Shaping a nanobody against the C-terminal domain of methylmalonyl-CoA mutase

The starting design is a nanobody of 125 residues that sits against a strand and a neighbouring helix of its target, the C-terminal domain of methylmalonyl-CoA mutase from Amycolatopsis. None of these binders has been made or tested, and structures and outcomes alike are computed.

Target sequence: MIRVVLVEFGEPCVELARLLRDAGVEVVYTGELTTVDQIVRTAEQEDPDVLGVAVGAGRRLDGLAESIGAVRLFTIGSPEGAETRFETAEEAVKWVDSHR

Starting nanobody: DVQLVESGGGSVQAGGSLRLSCAASGKISDRYYMGWFRQAPGKEREGVAAGRIAEGFIYYADSVKGRFTVSLDNAENTVYLQMNSLKPEDTALYYCAATERKGVDYLDSSDYDYWGQGTQVTVSS

Backbone model:
């Protein structure tokens, strides 16, 4: 079972959480976090396979990718997301599923 | 299975403080998500503070952030909710909840399987 931590970082992602769970993904949904440090500490605490971050306007993820080790990262929303960025929840679900 | 018993509720004037306790019948482990939830009359039950208590990083609802603090006493197998700067809108029946599920929305009461009976907090203006 793939395990995902899903974070609101200025942008809600409740629909994505639902779609991931419908696809058989184990999801930990944090609600709103306001700093990259909080995101890093959550990833350390939950030890997921994948970290998904819904990025709102003006939010920056400086240092996140370097701080989470082997955890795979994707973003949805703002163009200032990580290397793996999606426009739609459906794209994110397919990508997560491909890393089973 | 775990049994949860809350205590420490009461009446207090706005600006006051209370500390709620949640005694657990089984050892609280790093596999449990635990938290505090509350329900005001005529409202749905809402999350107050929750997380993997044994790991120490707790997620708070915006309405209580900076005023409420969760802590764990491993020796007494008891979770506390310290409530400071209380407001009339904090008046509610407060519940302790836990789950062994591997995925949760931290503050979503529907993801929690074990519940205490609740303890009443009343804050007068």
């Amino acid at each position: 079972m793939i395990r995902v931590v899903l974070v609101e970082f200025g942008e809600p992602c409740v629909e994505l959480a639902r779609l991931l769970r419908d696809a058989g993904v184990e999801v930990v949904y944090t609600g709103e976090l306001t700093t990259v440090d909080q995101i890093v500490r959550t990833a350390e605490q939950e030890d997921p396979d994948v970290l998904g971050v819904a990025v709102g306007a003006g939010r920056r993820l400086d240092g996140l990718a370097e701080s989470i080790g082997a955890v795979r990262l994707f973003t949805i929303g703002s163009p200032e997301g990580a290397e793996t960025r999606f426009e739609t929840a459906e794209e994110a679900v397919k990508w997560v599923d491909s890393h089973r | 299975d775990v049994q949860l018993v809350e205590s420490g509720g009461g009446s207090v004037q706005a600006g006051g403080s209370l500390r709620l306790s949640c005694a657990a019948s089984g050892k609280i482990s790093d596999r449990y998500y635990m938290g505090w939830f509350r329900q005001a009359p005529g409202k749905e039950r809402e999350g107050v503070a929750a997380g993997r208590i044994a790991e120490g990083f707790i997620y708070y609802a915006d309405s209580v952030k900076g005023r409420f603090t969760v802590s764990l006493d491993n020796a007494e197998n008891t979770v506390y909710l310290q409530m400071n700067s209380l407001k009339p809108e904090d008046t509610a029946l407060y519940y302790c909840a836990a789950t062994e599920r591997k995925g949760v929305d931290y503050l979503d009461s529907s993801d929690y399987d074990y519940w205490g009976q609740g303890t009443q907090v009343t804050v007068s203006s």

Numbering runs sequentially along each chain and follows no antibody scheme. The binder's CDR3 lies along the target strand, with Val104 and Tyr106 making backbone hydrogen bonds to it and Lys102 reaching target Arg3 and Glu26. Binder Tyr33, Arg52 and Tyr106 converge on target Glu46 in the helix, while Glu55, Phe57 and Tyr59 of CDR2 cover more of that helix and the adjoining loop. This design is the current lead at the outset.

We begin with Tyr59 to Ser together with Tyr106 to Thr, and relative to the starting design, predicted binding deteriorates sharply. Tyr59 rests on target Thr30, Leu33 and Thr42 and hydrogen bonds to Thr42, while Tyr106 covers target Val28 and Thr30 and hydrogen bonds to Glu46. With both rings gone the binder cannot be placed reliably, and we cannot divide the loss between the mutations.

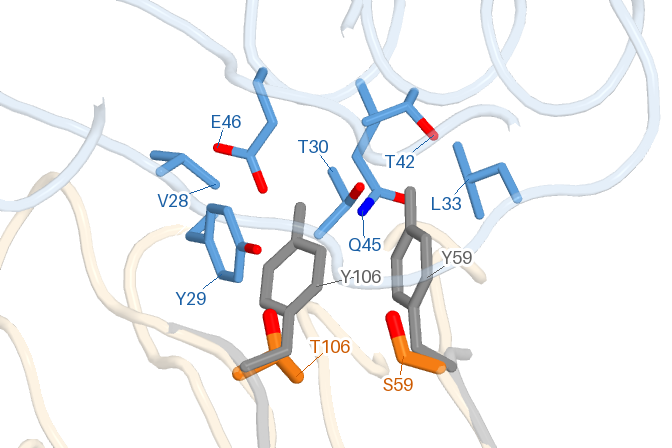
Tyr59 to Ser and Tyr106 to Thr, laid onto the earlier pose, with old side chains gray, new ones orange, and target residues including Val28, Thr30, Thr42 and Glu46 blue. Dashes in these pictures mark polar contacts in a single prediction; only those that persist from model to model count as bonds in the text.

Asp105 to Tyr renders the nanobody a more potent binder in the prediction. The aspartate touches only target Tyr29, whereas the tyrosine lies against Ala17, Arg21, Val27 and Tyr29 and hydrogen bonds to the backbone of Ala17 and Arg18. Binder Asp111 also gains a salt bridge to target Arg21. The ring probably helps by spanning the space between the strand and a second helix. This variant becomes the current lead.

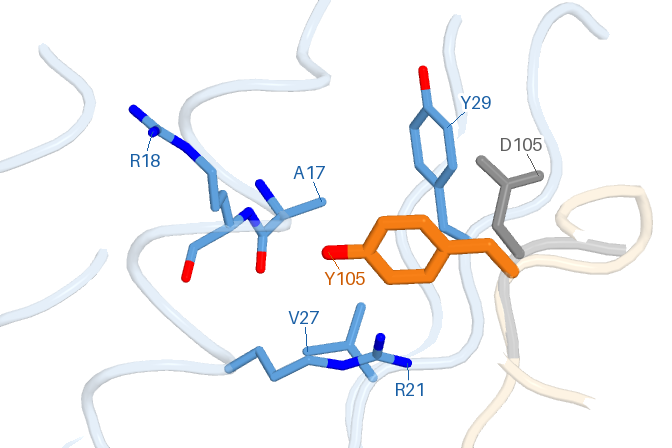
Asp105 to Tyr, with target Ala17, Arg18, Arg21, Val27 and Tyr29.

With Tyr105 to Asn and Tyr106 to Arg, there is reason to expect much weaker binding. The pair removes both the ring that reaches target Ala17 and Arg21 and the ring over Val28 and Thr30. No dependable pose emerges, so the contacts of the replacements are unknown.

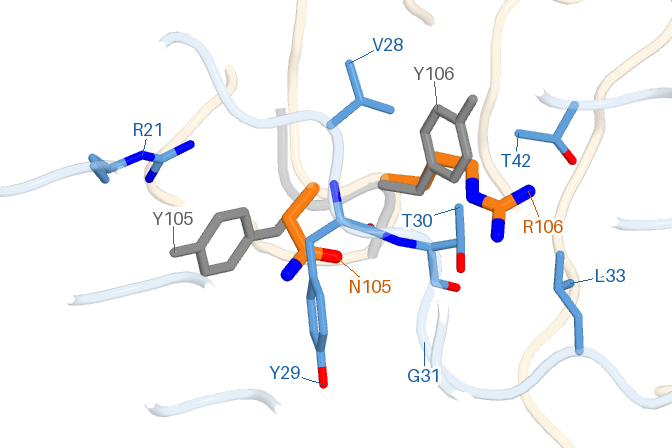
Tyr105 to Asn and Tyr106 to Arg, laid onto the earlier pose beside target Arg21, Val28, Tyr29 and Thr30.

The binder is next altered by Tyr106 to Arg alone, and its modelled grip loosens greatly. In the current lead, Tyr106 lies over target Val28 and Thr30 and hydrogen bonds to Gln45 and Glu46. Arginine might seem a natural partner for that glutamate, but the variant finds no convincing pose. I infer that a flexible, charged chain cannot stand in for the ring.

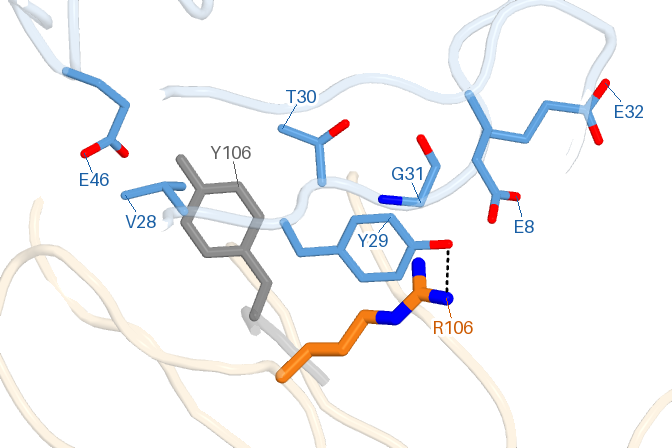
Tyr106 to Arg, with target Val28, Tyr29, Thr30, Glu32 and Glu46.

For Tyr106 to His, predicted affinity falls far below that of the current lead. Histidine keeps an aromatic ring, yet the binder's placement is again uncertain. Being shorter and more polar, it may be unable to cover target Val28 and Thr30 while also reaching Glu46.

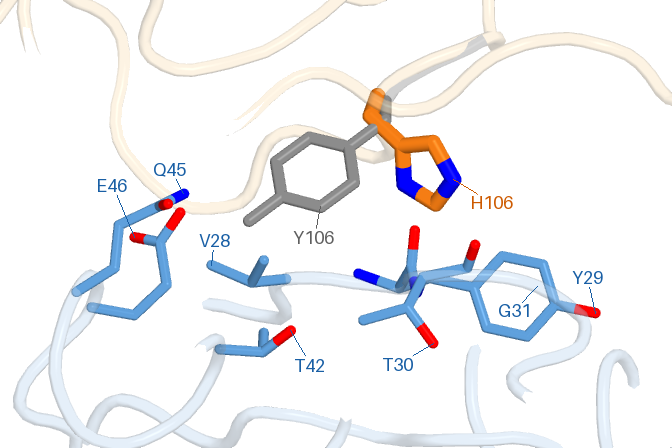
Tyr106 to His, laid onto the earlier pose near target Val28, Thr30, Gln45 and Glu46.

All told, the variant with Arg52 to Pro and Tyr59 to His is predicted to bind much more weakly. Arg52 forms a salt bridge with target Glu46, whereas proline merely leans on Gln45. His59 only grazes target Thr30, giving up the tyrosine's hold on Leu33 and Thr42. The binder also shifts, and its Lys102 loses target Arg3 and Glu26. Either mutation, or both, could be responsible.

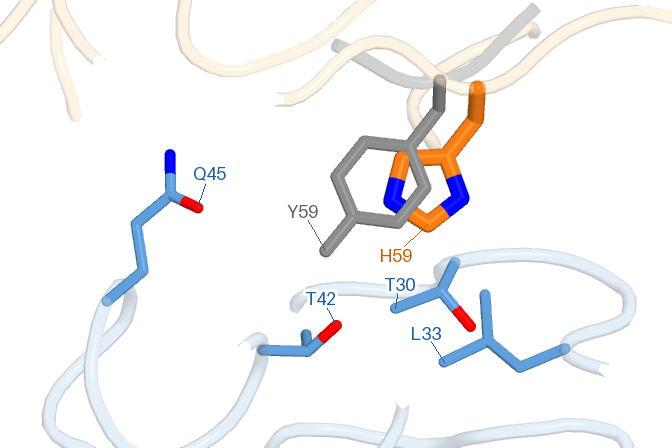
Tyr59 to His, with target Thr30, Leu33, Thr42 and Gln45.

The next step is Tyr59 to Thr, and against the current lead, computed binding improves greatly. Threonine gives up the contacts with target Leu33 and Thr42, but settles against Thr30 and Gly31 and hydrogen bonds to the Thr30 backbone. A short side chain bearing a hydroxyl seems to fit this loop better than a large ring does. The current lead now carries Thr59 and Tyr105.

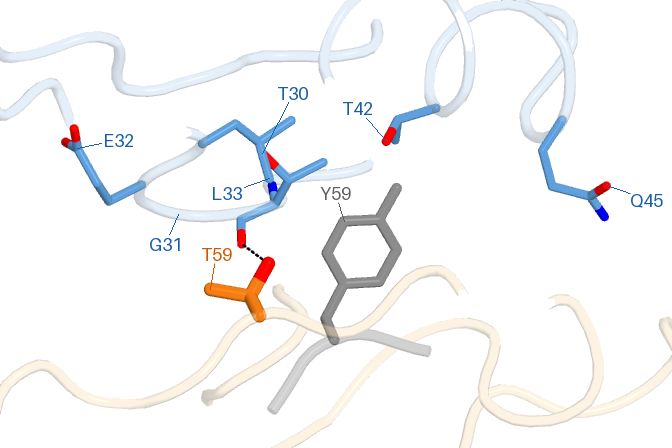
Tyr59 to Thr, with target Thr30, Gly31, Leu33 and Thr42.

Tyr105 to Pro is predicted to render the binder far less potent. The ring that spans target Ala17, Arg21, Val27 and Tyr29 is gone, and no trustworthy pose remains. Proline also restricts the backbone between binder residues 104 and 106, which plausibly disturbs their pairing with the target strand.

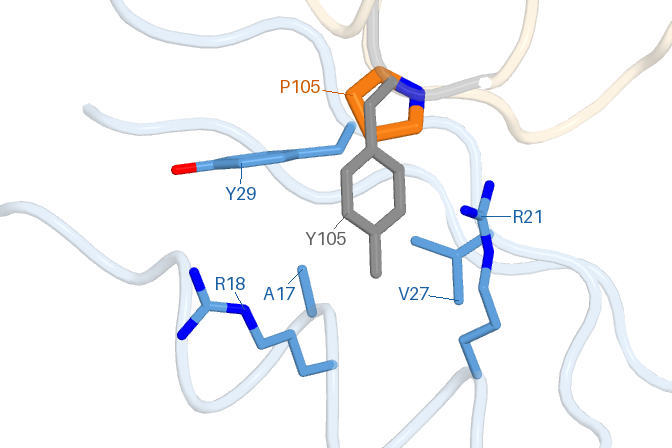
Tyr105 to Pro, laid onto the earlier pose beside target Ala17, Arg21, Val27 and Tyr29.

Tyr106 to Arg, now in the presence of Thr59, can be expected to make binding much weaker. Tyr106 still covers target Val28 and Thr30 and bonds to Glu46 in the current lead, and the arginine variant has no well-defined placement. The threonine's hold on the loop apparently cannot compensate.

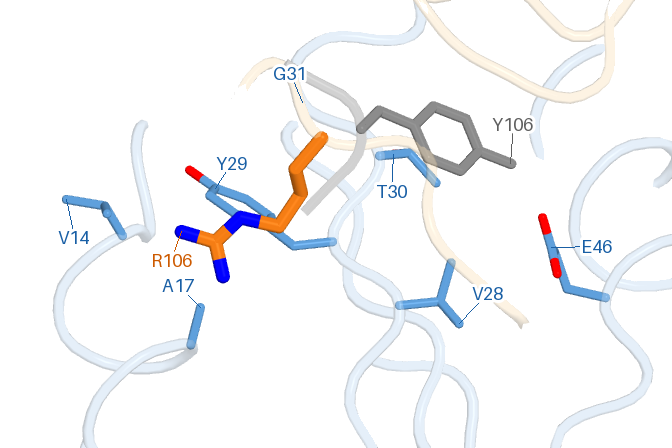
Tyr106 to Arg, laid onto the earlier pose near target Val28, Tyr29, Thr30 and Glu46.

Changing Tyr106 to Lys loosens the predicted grip severely. Lysine could in principle pair with target Glu46, but it offers no flat face to Val28 and Thr30, and the complex cannot be modelled with confidence. As with arginine, positive charge seems a poor trade for the tyrosine's shape.

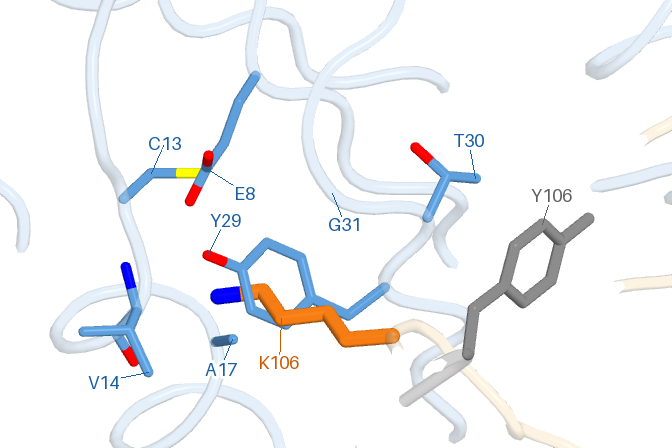
Tyr106 to Lys, laid onto the earlier pose with target Glu8, Val14, Tyr29 and Thr30.

For Tyr33 to Asp, in CDR1, computed affinity declines steeply from the current lead. Tyr33 hydrogen bonds to both target Arg3 and Glu46 and rests against the glutamate. The variant has no reliable pose, but aspartate is probably too short to bridge the pair, and it would bring a negative charge toward Glu46.

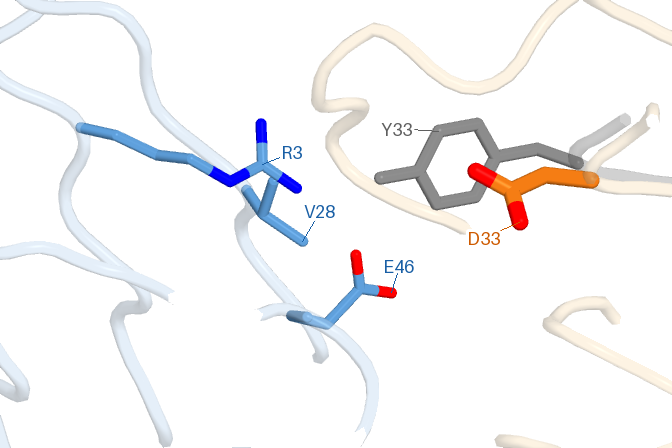
Tyr33 to Asp, laid onto the earlier pose beside target Arg3, Val28 and Glu46.

Taken together, Thr59 to Ser and Tyr106 to Ser give a variant expected to bind far more weakly. Ser59 keeps a hydroxyl but lacks the methyl group that may help threonine fit target Thr30 and Gly31, and Ser106 has neither the tyrosine's ring nor its reach toward Glu46. The pose is unresolved, and since other replacements of Tyr106 are so damaging alone, we learn little about serine at 59.

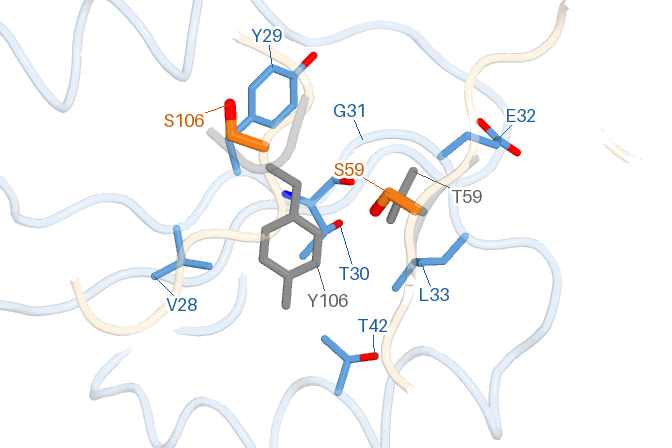
Thr59 to Ser and Tyr106 to Ser, laid onto the earlier pose along target Val28 through Leu33.

With Thr59 to Phe, predicted binding deteriorates greatly relative to the current lead. Phenylalanine contacts target Thr30 and Leu33, as the original tyrosine does, but loses Gly31 and the hydrogen bond to the Thr30 backbone. This supports the idea that the loop favors a compact hydrogen bonding partner over aromatic bulk.

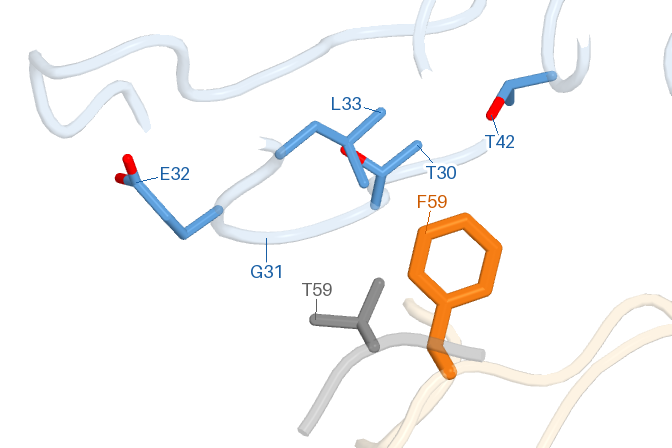
Thr59 to Phe, with target Thr30, Gly31, Leu33 and Thr42.

Val104 to Ala leaves the modelled binder much less potent. Both residues make the same backbone hydrogen bonds to target Val27 and Tyr29, so the contacts do not explain the loss. One possibility is that the branched valine, which favors an extended backbone, holds CDR3 in shape for pairing.

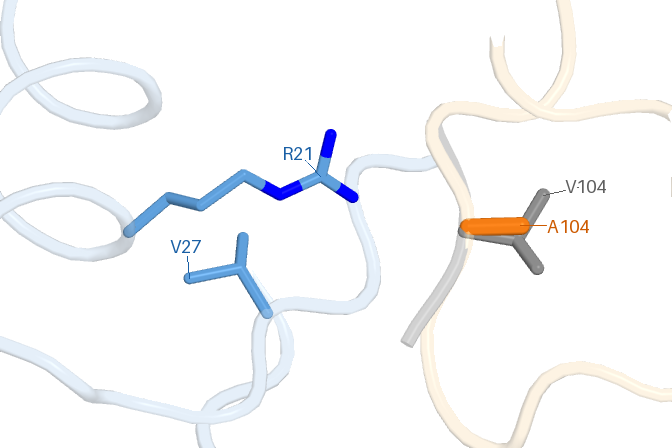
Val104 to Ala, with target Arg21 and Val27.

For Phe57 to Leu combined with Tyr105 to Leu, there is reason to expect stronger binding. Leu57 keeps target Arg41 and Gln45 but loses Thr42, and Leu105 keeps only Tyr29 of the tyrosine's partners. Elsewhere, binder Tyr33 gains contact with target Val28, and framework Lys65 forms a salt bridge with target Glu32, although binder Asp62 also comes near that like charge. Both mutated positions lose contacts, so the benefit may come from how the rest of the binder settles, and neither mutation can be credited alone. Both leucines join Thr59 in the current lead.

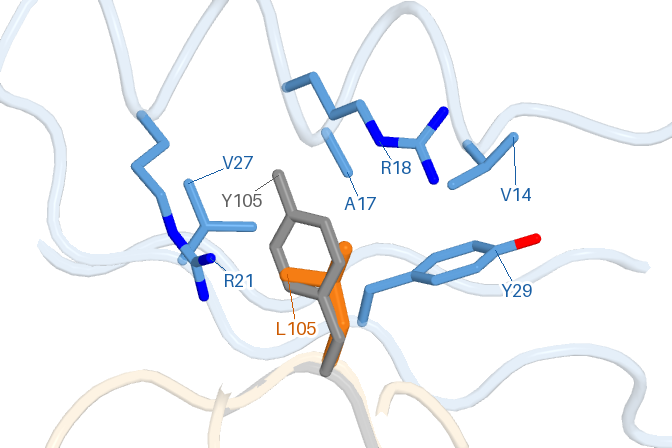
Tyr105 to Leu, with target Ala17, Arg18, Arg21, Val27 and Tyr29.

The binder is then altered by Lys102 to Gln and Gly103 to Trp, and its predicted grip slackens greatly. Gln102 keeps the backbone hydrogen bond to target Arg3 but loses contact with Glu26. Trp103 presses on target Glu26 and Val27, which the glycine only brushes, while binder Tyr33 loses target Val28. The cost could come from removing a positive charge beside Glu26, from replacing a small, flexible glycine, or from both.

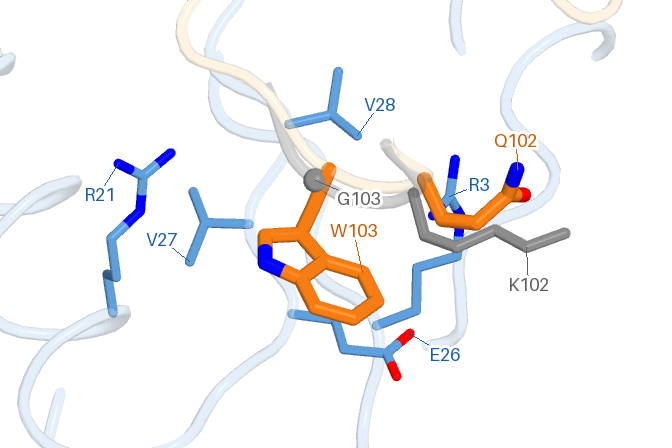
Lys102 to Gln and Gly103 to Trp, with target Arg3, Glu26, Val27 and Val28.

For Tyr106 to Arg alongside the two leucines, expected affinity drops far below that of the current lead. Here the tyrosine lies against target Val28, Tyr29 and Thr30 and keeps its bond to Glu46. Arginine again leaves the binder without a credible pose, suggesting that the need for this ring persists as its neighbours change.

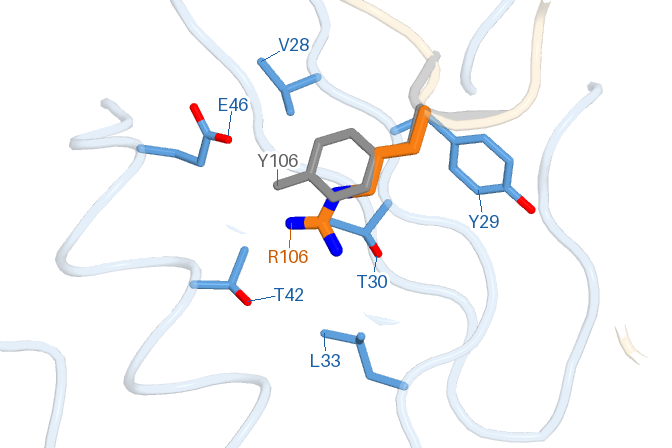
Tyr106 to Arg, laid onto the earlier pose beside target Val28, Tyr29, Thr30 and Glu46.

The Leu105 to Pro variant is, all told, predicted to bind far more weakly. Leucine touches only target Tyr29, yet with proline the whole placement becomes doubtful. With so little side chain contact to lose, distortion of the paired CDR3 backbone is the likelier explanation.

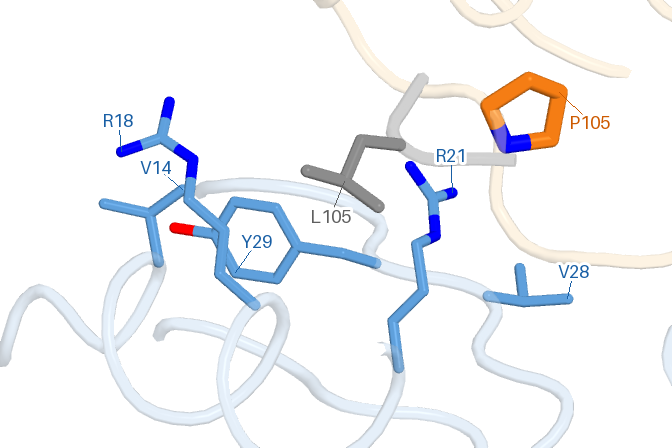
Leu105 to Pro, laid onto the earlier pose near target Arg18, Arg21, Val28 and Tyr29.

The best design overall carries Phe57 to Leu, Tyr59 to Thr and Asp105 to Leu, the last reached by way of tyrosine. It is predicted to bind far better than the starting design, and its interface is modelled with confidence.

Final nanobody: DVQLVESGGGSVQAGGSLRLSCAASGKISDRYYMGWFRQAPGKEREGVAAGRIAEGLITYADSVKGRFTVSLDNAENTVYLQMNSLKPEDTALYYCAATERKGVLYLDSSDYDYWGQGTQVTVSS

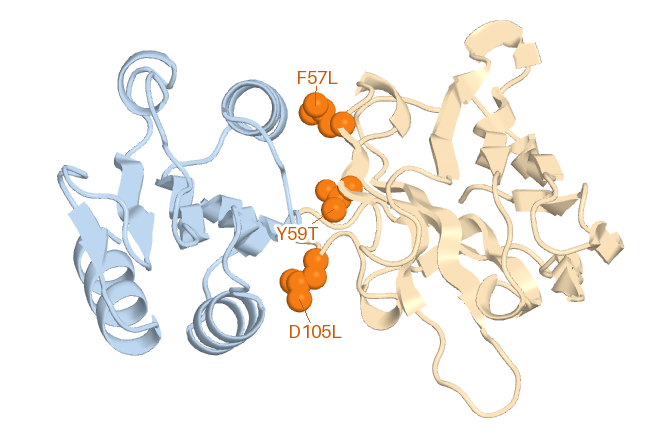
The whole final complex, with the target pale blue, the binder pale orange, and the changed side chains Leu57, Thr59 and Leu105 as orange spheres.

The predictions favor a binder whose CDR3 backbone pairs with the target strand at Val27 and Tyr29, with valine at binder position 104 and tyrosine at 106. That tyrosine covers target Val28 through Thr30 and joins binder Tyr33 and Arg52 around target Glu46. At binder position 59 they favor a compact threonine that bonds to the backbone of target Thr30, the largest predicted gain of any step. Position 105 is more accommodating: tyrosine improves on aspartate, and leucine does well when accompanied by leucine at 57, which rests on target Arg41 and Gln45. Around the edge, the favored design pairs binder Lys65 with target Glu32 and binder Asp111 with target Arg21, though neither salt bridge is tested separately.

The predictions argue against arginine, lysine or histidine at binder position 106, proline at 105, alanine at 104, aspartate at 33 and a large ring at 59. Binder Arg52, Lys102 and Gly103 also seem worth keeping, although that evidence comes only from paired mutations. Added bulk is no guarantee of better predicted binding, and this surface appears to reward side chains that fit closely while leaving the strand pairing and the network around target Glu46 intact.